# Reading a minibinder interface on glyoxalase

The target is a glyoxalase, with this sequence: MPAKPIPEGFHAITPYLFAQGASRLIEFITAAFEGELIFQQKRPDGAVMHATMRIRDSMLMLADPTPEFGPMPSSIYLYVTDCDAVYQRALSSGGISVFPMMTLPSGERYGGIKDPCGNVWWVATHAEDVSLDEQERRWKEFKMPKLPANKA

The starting design is a helical minibinder of 68 residues: SDDEARLRLNSLMQQAAMALIQQYIIYRNDGDDERAERAREALEDVVEEMERRGSSAADFFREFLEDH

In silico complex, binder last:
């Protein structure tokens, strides 16, 4: 049987996060986003050499950095069907708000969460299809919500 | 049409402005004040262009700049 060139459950793009404290990141993703650990291999010192996780229909990979590949904090856009519920769960799981939930005149609703390893997750739902003309009208009345404090 | 092209350009500028706000927030919360300020300066440039073109979103983004 020929090999499957793209493994089942993967797509053309898969994020690969190099995060200091990858075991904590696995725990956060599991709790906040209902992520599933698919496979993990550890280095002799206990750091994560490689891990593969699934969130919904998508895969991501992560590892602790090495001297040759330092930490690489990332910005990830996560589309879910109920971004408000997921955002609140992320806050309850040790995430820190960096952008409050809001619905833009475009009909996009999202907020920003920083995970314990410094990555930012934009938790989003496409809430409404809005014509370009209607978006122009909505911008006239749209106001920025107050940003969260950036200090502990 | 010319109206459709104008509205599309306004939408692209709005998307760019929101992305720059996101960059500003990321850098500020990481303590990278230099990159946060560069993101803010880039946002200023986009807002000036939005104002010049009469984009309905310009006031919203100008208010962000005044508050930050």
């Amino acid at each position: 049987m020929p090999a499957k060139p793209i493994p089942e459950g993967f797509h053309a793009i898969t994020p690969y996060l190099f995060a200091q404290g990858a075991s904590r990141l696995i725990e956060f993703i599991t709790a906040a986003f209902e992520g599933e650990l698919i496979f993990q291999q550890k280095r002799p010192d206990g750091a994560v050499m490689h891990a593969t996780m699934r969130i919904r229909d998508s895969m991501l990979m992560l590892a602790d950095p090495t001297p040759e590949f330092g930490p690489m904090p990332s910005s990830i856009y996560l589309y879910v069907t109920d971004c408000d519920a997921v955002y609140q769960r992320a806050l309850s799981s040790g995430g820190i708000s960096v952008f409050p939930m809001m619905t833009l005149p475009s009909g996009e609703r999202y907020g920003g969460i920083k995970d314990p390893c410094g990555n930012v997750w934009w938790v989003a739902t496409h809430a409404e299809d809005v014509s370009l003309d209607e978006q122009e009208r909505r911008w006239k009345e749209f106001k920025m919500p107050k940003l969260p404090a950036n200090k502990a | 049409s010319d109206d459709e092209a104008r509205l599309r350009l306004n939408s692209l500028m709005q998307q760019a402005a929101m992305a720059l706000i996101q960059q500003y927030i990321i850098y500020r919360n990481d303590g990278d004040d230099e990159r946060a300020e560069r993101a803010r300066e880039a946002l200023e440039d986009v807002v000036e262009e939005m104002e010049r073109r009469g984009s309905s979103a310009a006031d919203f983004f100008r208010e962000f700049l005044e508050d930050h």

The site on the target has a helical part (L132, D133, Q135, E136, W139, K140), a strand part (including I96, V98, F99, L104, Y110, K114, V120 and W122) and a loop running from F142 toward K151. The binder meets it with helices 1 and 3. Throughout, residues numbered up to 68 are the binder's, and all higher numbers are the target's.

Every structure and binding effect described here is computed, and none has been measured. Each variant is made from, and compared with, the best design so far, called the incumbent.

## 1. D30E

D30, on binder helix 1, forms a salt bridge with target K114. With glutamate in its place, the variant ranks about level with the starting design, which remains the incumbent.

E30 loses the bridge and only grazes P73. This ion pair apparently contributes little on balance.

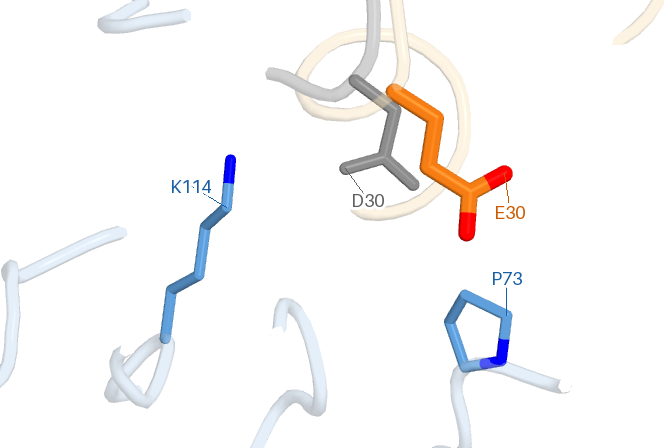
D30E near target P73 and K114, with the old side chain gray, the new one orange and target residues blue. Only one of the repeated predictions is pictured each time, with dashes for its possible hydrogen bonds; the text counts only contacts that most of the models share.

## 2. H68N

The binder's last residue, H68, rests against L147 in the target loop. Changing it to asparagine leaves computed binding essentially unchanged, and the mutation is not kept.

N68 scarcely reaches L147. Chain ends are often mobile, which may make this contact cheap to lose.

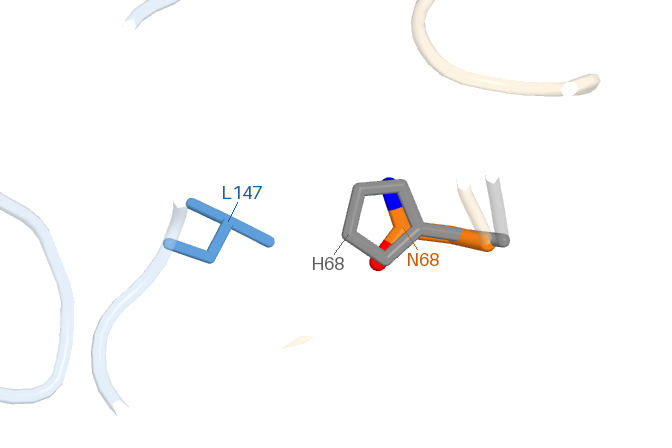
H68N beside target L147.

## 3. N29F

N29, on helix 1, lies against target V98 and N150 and makes a backbone hydrogen bond with K114. The phenylalanine variant ranks higher and becomes the incumbent.

F29 contacts V98, K114 and K151. The hydrogen bond disappears, as do the I25 contact with V98 and a hydrogen bond from S56 to the E136 backbone. Covering valine and the hydrocarbon stems of lysines with a nonpolar ring probably outweighs those losses.

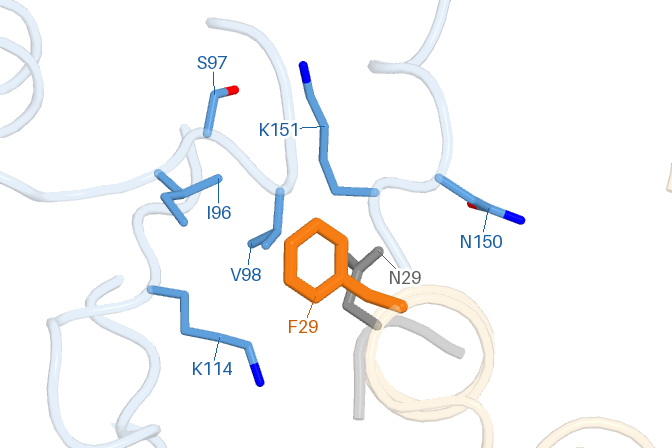
N29F among target I96, S97, V98, K114, N150 and K151.

## 4. Q14A, I21V, R28V

All three positions are on helix 1. Q14 hydrogen-bonds to target E136 and W139, I21 leans on M144, and R28 by now only brushes N150. Computed binding goes up, and all three mutations are carried forward.

A14 still touches W139, without the hydrogen bonds. V21 lightly meets F99 and M144, and V28 stays marginal. Meanwhile, binder Q22 gains packing against F99 and Y110. Smaller side chains may let the helix settle onto the strands, though no single mutation can be credited.

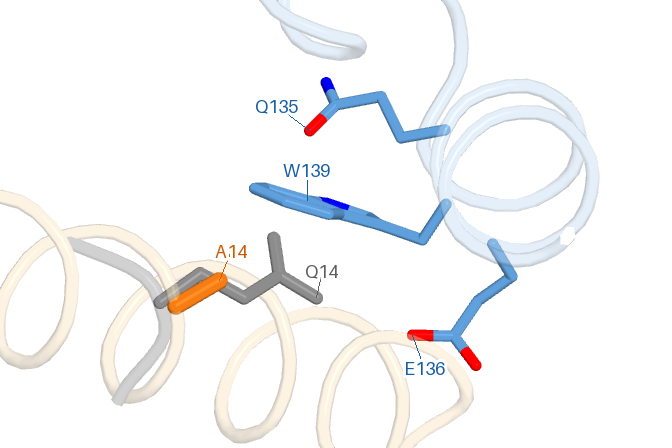
Q14A beside target Q135, E136 and W139.

## 5. N10I, S11A, I25A

On helix 1, N10 hydrogen-bonds to target E136, S11 skims L132 and Q135, and I25 sits against F99 and L147. This variant outranks the incumbent and replaces it.

I10 gives up the hydrogen bond, A11 remains a light contact, and A25 keeps both of its partners. Binder V21 now engages M144 and F64 engages L147, while F60 leaves K143. A closer fit to the target loop could explain the gain, as could greater helix propensity from replacing asparagine and serine.

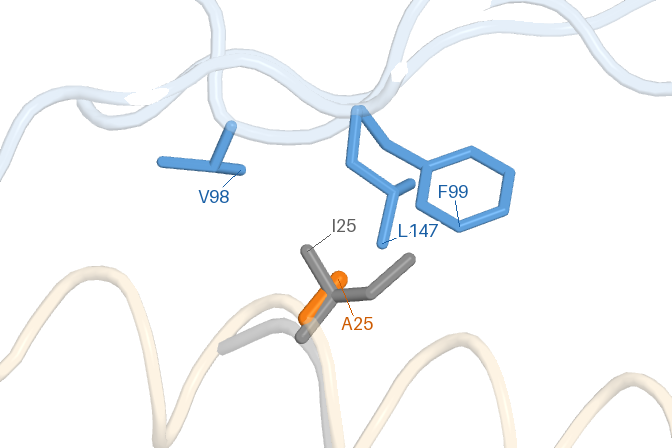
I25A with target V98, F99 and L147.

## 6. D3R, A19S, S56H

Binder D3 sits near the like-charged target D133, and A19 has no lasting contact. S56, on helix 3, hydrogen-bonds to E136 through both backbone and side chain and touches K140. The ranking hardly moves, so the incumbent stays.

R3 forms a salt bridge with D133, and S19 remains uninvolved. H56 keeps the backbone bond and the packing but loses the side-chain bond. A gain and a loss may cancel, or both may be small.

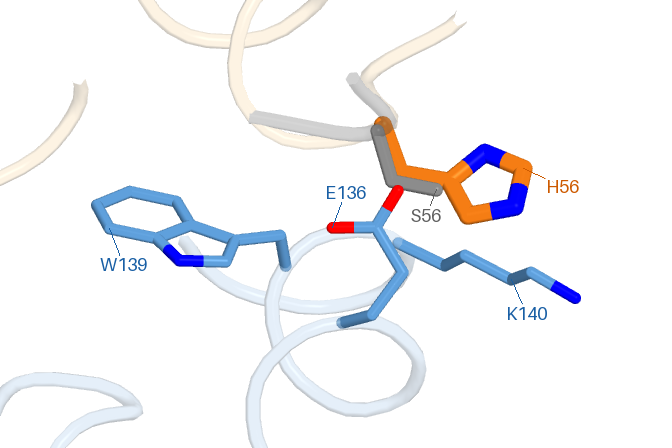
S56H beside target E136, W139 and K140.

## 7. F60K

F60, on helix 3, nestles against target W139, F142 and M144. Lysine here produces no clear change in computed binding and is not adopted.

K60 lies along W139, K140 and F142 and hydrogen-bonds to the K140 backbone. Binder M18 and F61 pick up M144 as V21 lets go of it. Lysine's long stem and polar tip, helped by these neighbors, seem able to stand in for the ring.

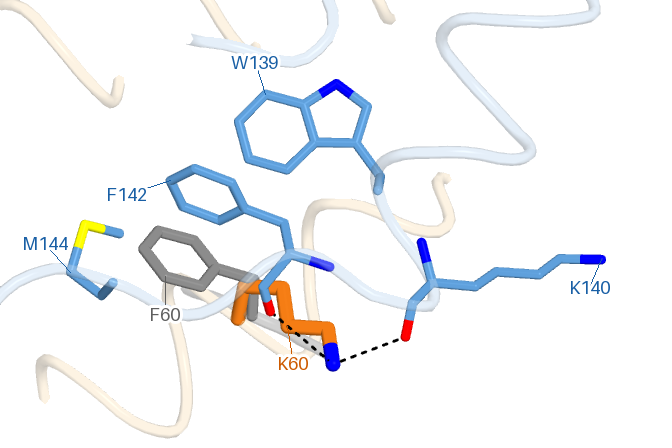
F60K with target W139, K140, F142 and M144.

## 8. R8Y, Y24N, F64V

Binder R8 touches target L132, Y24 touches L147, and F64 covers both M144 and L147. The variant ranks far lower and is discarded.

Y8 still meets L132, but N24 has no steady partner and V64 only grazes M144. V21 also loses M144 and A25 loses L147, although F60 regains K143. Removing two aromatic rings from the loop's hydrophobic side chains is the likely cost, but their shares cannot be separated.

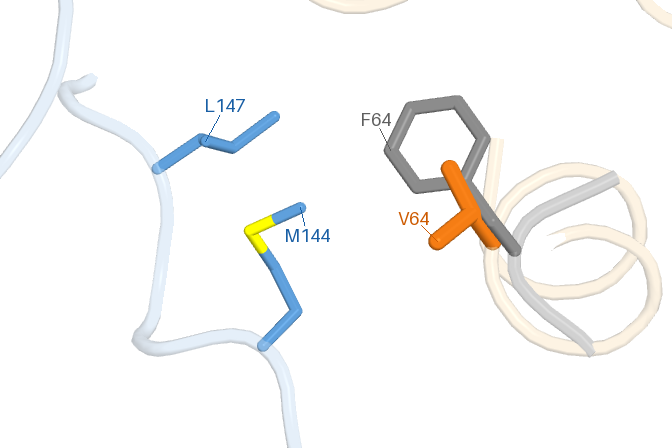
F64V beside target M144 and L147.

## 9. V21F

V21, midway along helix 1, fits against target F99 and M144. With phenylalanine there, computed binding goes down sharply, and valine is retained.

F21 keeps both partners and reaches L147, which binder A25 loses. The ring is plausibly too bulky for a space that accommodates valine or isoleucine, and props the surfaces apart. Touching more residues does not necessarily mean fitting better.

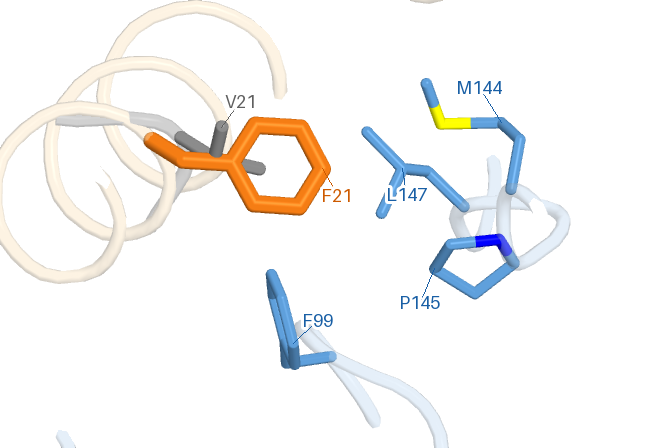
V21F among target F99, M144, P145 and L147.

## 10. V28T

In the incumbent, V28 has no persistent contact with the target. The threonine variant ranks about the same and is set aside.

T28 finds no partner either. A swap of similar size, away from the contact surface, would be expected to matter little.

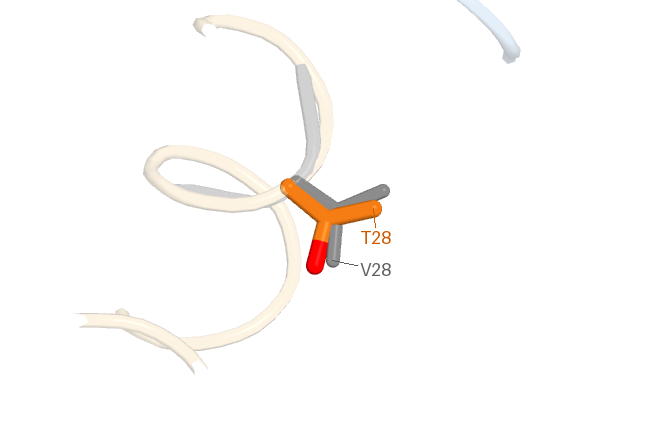
V28T, with no target residue close enough to draw.

## 11. M18R, S55N, F61H

Binder M18 rests on target L104, the loop residue S55 brushes E136, and F61 lies against W139. Computed binding goes down a long way, leaving the incumbent in place.

R18 hydrogen-bonds to Y77 and contacts L104 and Y110. H61 stays on W139, and N55 loses touch. Among the shifts elsewhere, R6 gains a salt bridge with E136, but V21 loses M144, and Q22 loses both F99 and its hydrogen bond to Y110. Bringing charge and polarity into this hydrophobic center may cost more than the new bonds repay.

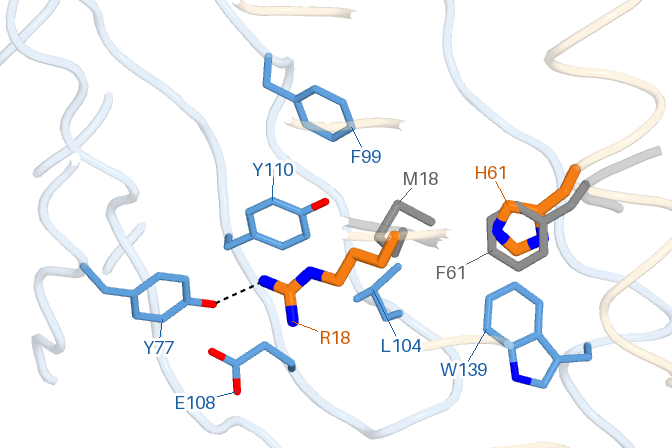
M18R and F61H with target Y77, F99, L104, E108, Y110 and W139.

## 12. D3R, R8K, A11L

Near the start of helix 1, D3 faces the negative charge of target D133, R8 contacts L132, and A11 just reaches L132 and Q135. The variant ranks higher, and all three mutations enter the incumbent.

R3 pairs with D133, K8 preserves the L132 contact, and L11 makes real contact with L132 and Q135. D3R brought no net gain in variant 6, so leucine filling space against the target helix is an attractive explanation, though it is not isolated here.

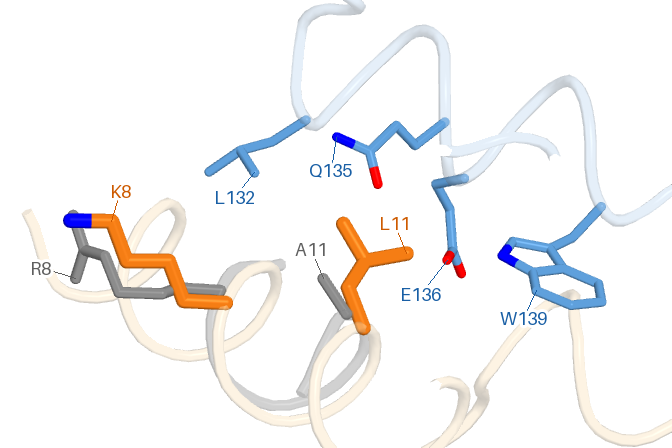
A11L and R8K with target L132, Q135, E136 and W139.

## 13. K8A, F29Y, F60H

Binder K8 touches target L132. F29 now sits on I96, V98 and K114, and F60 on W139, F142 and M144. This combination ranks much lower and is dropped.

A8 nearly loses L132, while Y29 adds N150 and K151. H60 hydrogen-bonds to the backbone of W139 and F142 but leaves M144, which M18 and F61 take up. The contacts do not clearly explain so large a fall, especially since lysine was tolerated at position 60.

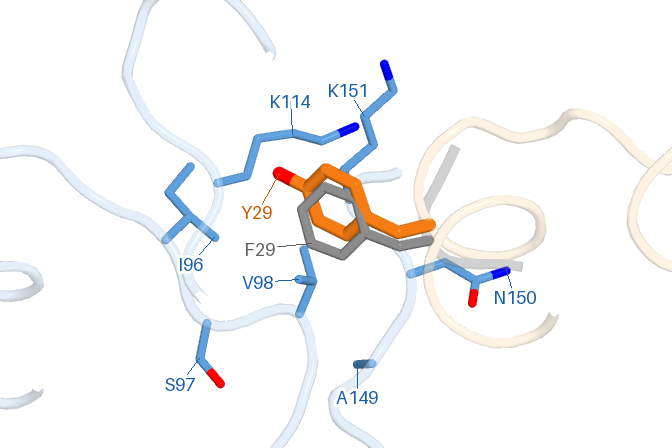
F29Y among target I96, S97, V98, K114, A149, N150 and K151.

## 14. L11A, R38A, F60K

L11 lies against target L132 and Q135, R38 on helix 2 has no steady contact, and F60 meets W139, F142 and M144. Computed binding goes down, so none of these mutations is kept.

A11 retreats to a glancing contact and A38 has no partner. K60 behaves much as in variant 7, adding a hydrogen bond to the F142 backbone. Because F60K alone was neutral in that earlier background, suspicion falls mainly on the loss of leucine.

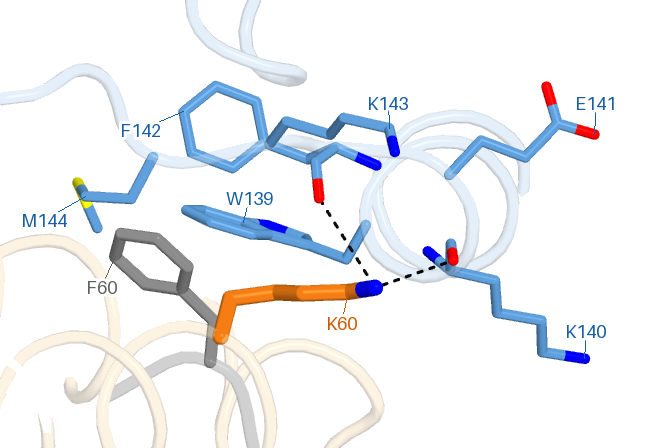
F60K beside the target stretch from W139 to M144.

## 15. M18F, D30E, F64A

Binder M18 contacts target L104, D30 pairs with K114, and F64 spans M144 and L147. The variant ranks far below the incumbent and is rejected.

No reliable binding arrangement emerges, so new contacts cannot be read. D30E was harmless in variant 1, which points toward a rigid ring crowding position 18, lost loop coverage at position 64, or both.

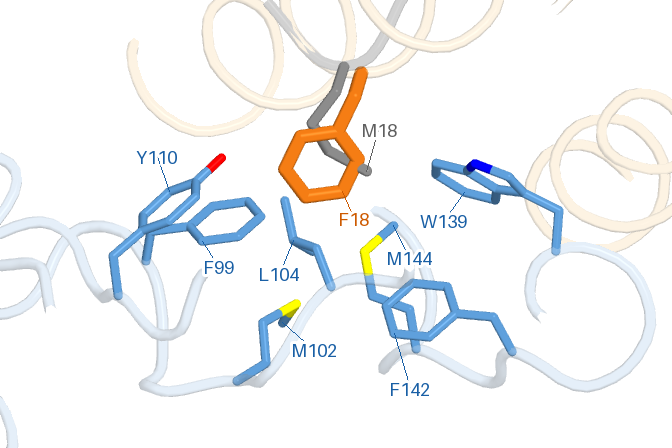
M18F with target F99, M102, L104, Y110, W139, F142 and M144.

## 16. L11A, F29H, D45P

L11 contacts target L132 and Q135, F29 covers I96, V98 and K114, and D45 on helix 2 has no regular partner. The result ranks lower, and the incumbent holds.

A11 again falls short of its neighbors. H29 touches V98 and K151 but gives up I96 and K114. P45 makes no contact, though proline can disrupt the binder's own helix. Any of the three could contribute, and the decline is consistent with a preference for L11.

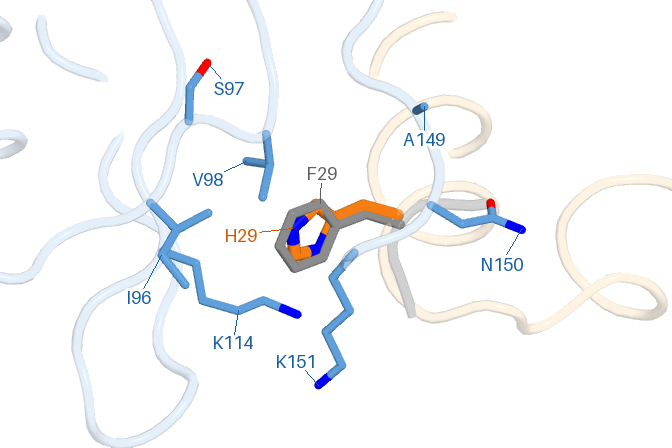
F29H among target I96, S97, V98, K114, A149, N150 and K151.

## 17. M18Y, A25S, F60Y

Binder M18 meets target L104, A25 sits close to F99 and L147, and F60 adjoins W139, F142 and M144. Computed binding goes down steeply, and the variant is not pursued.

Its placement on the target is too uncertain to assign contacts. Each mutation adds a hydroxyl in largely nonpolar surroundings, which may be costly to bury. As in variant 15, position 18 also receives a ring, but neither variant tests that change alone.

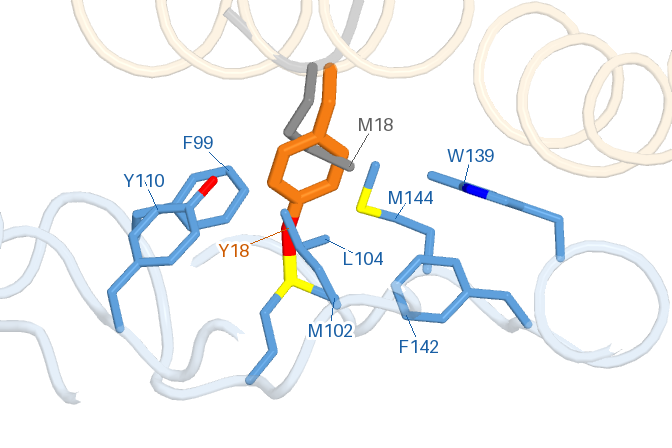
M18Y with target F99, M102, L104, Y110, W139, F142 and M144.

## 18. R3N, S56D, A57R

R3 bridges to target D133. On helix 3, S56 hydrogen-bonds to E136 and A57 tucks against W139. The variant ranks far lower, so the incumbent is unchanged.

The prediction settles on no trustworthy complex. On chemical grounds, D56 could repel E136, R57 could crowd W139, and N3 cannot form a salt bridge, but which matters most is unknown.

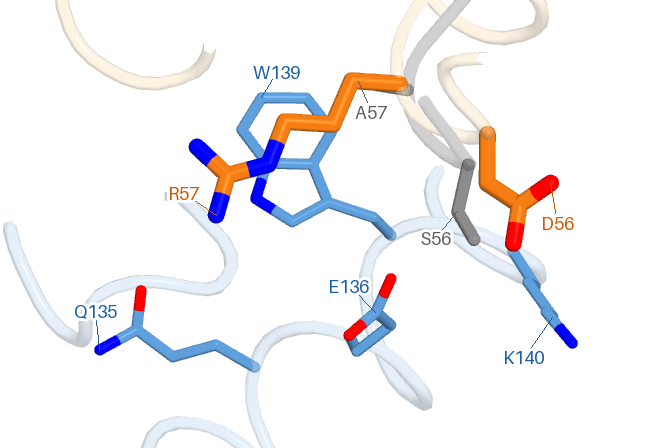
S56D and A57R near target Q135, E136, W139 and K140.

## 19. R3G, L7K, S56Y

Binder R3 pairs with target D133, L7 lies across L132, D133 and E136, and S56 hydrogen-bonds to E136. Computed binding goes down by a wide margin, and the incumbent stands.

K7 keeps L132 and gains salt bridges with D133 and E136. However, G3 loses contact, Y56 touches E136 and K140 without hydrogen bonding, K8 leaves L132, and A25 leaves L147. Exposed ion pairs probably cannot make up for the lost packing and hydrogen bonds, and glycine may also loosen the helix.

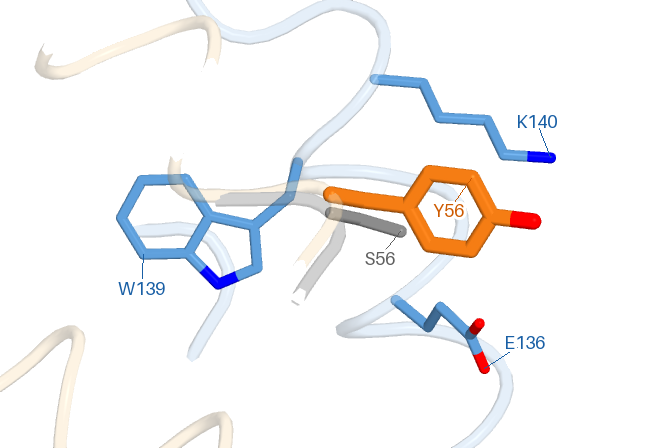
S56Y beside target E136, W139 and K140.

## The final design

Variant 12 is the best overall. It ranks far higher than the starting design, and its interface is predicted with confidence. It carries D3R, R8K, N10I, S11L, Q14A, I21V, I25A, R28V and N29F.

Its sequence is: SDREARLKLILLMAQAAMALVQQYAIYVFDGDDERAERAREALEDVVEEMERRGSSAADFFREFLEDH

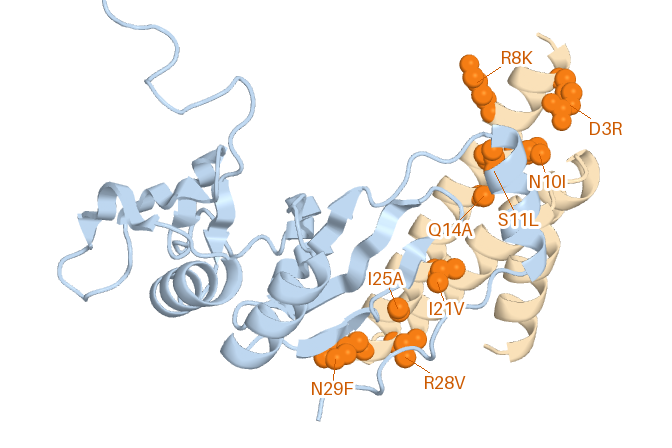
The final complex, with the target pale blue, the binder pale orange and side chains that differ from the start as orange spheres.

## What this target wants from a binder

The predictions favor nonpolar side chains sized to their surroundings. Binder helix 1 does best with leucines at 7 and 11 against the target helix around L132, and with phenylalanine at 29 over I96, V98 and K114. Between them, it favors small residues (A14, V21, A25) against W139, F99, M144 and L147, and a flexible M18 on L104. I26 covers V120 and W122. The target's W139 and the loop after it are met by a small A57 and the aromatic F60, F61 and F64, with Y24 also reaching L147. Of these preferences, single mutations directly support only F29 and the limit on bulk at 21; the rest are inferred from combinations or retained contacts.

The polar contacts that remain are Q22 with target Y110, S56 with E136, R3 with D133 and D30 with K114. The last appears dispensable. Positions 28 and 68 tolerate the swaps tried, and position 60 accepts lysine.

The predictions disfavor a ring at 21 and, less certainly, rings or charge at 18, small residues at 11 or 64, acid at 56 and bulk at 57. New hydrogen bonds and salt bridges are not, by themselves, a reason to expect stronger binding when they come at the expense of close hydrophobic packing.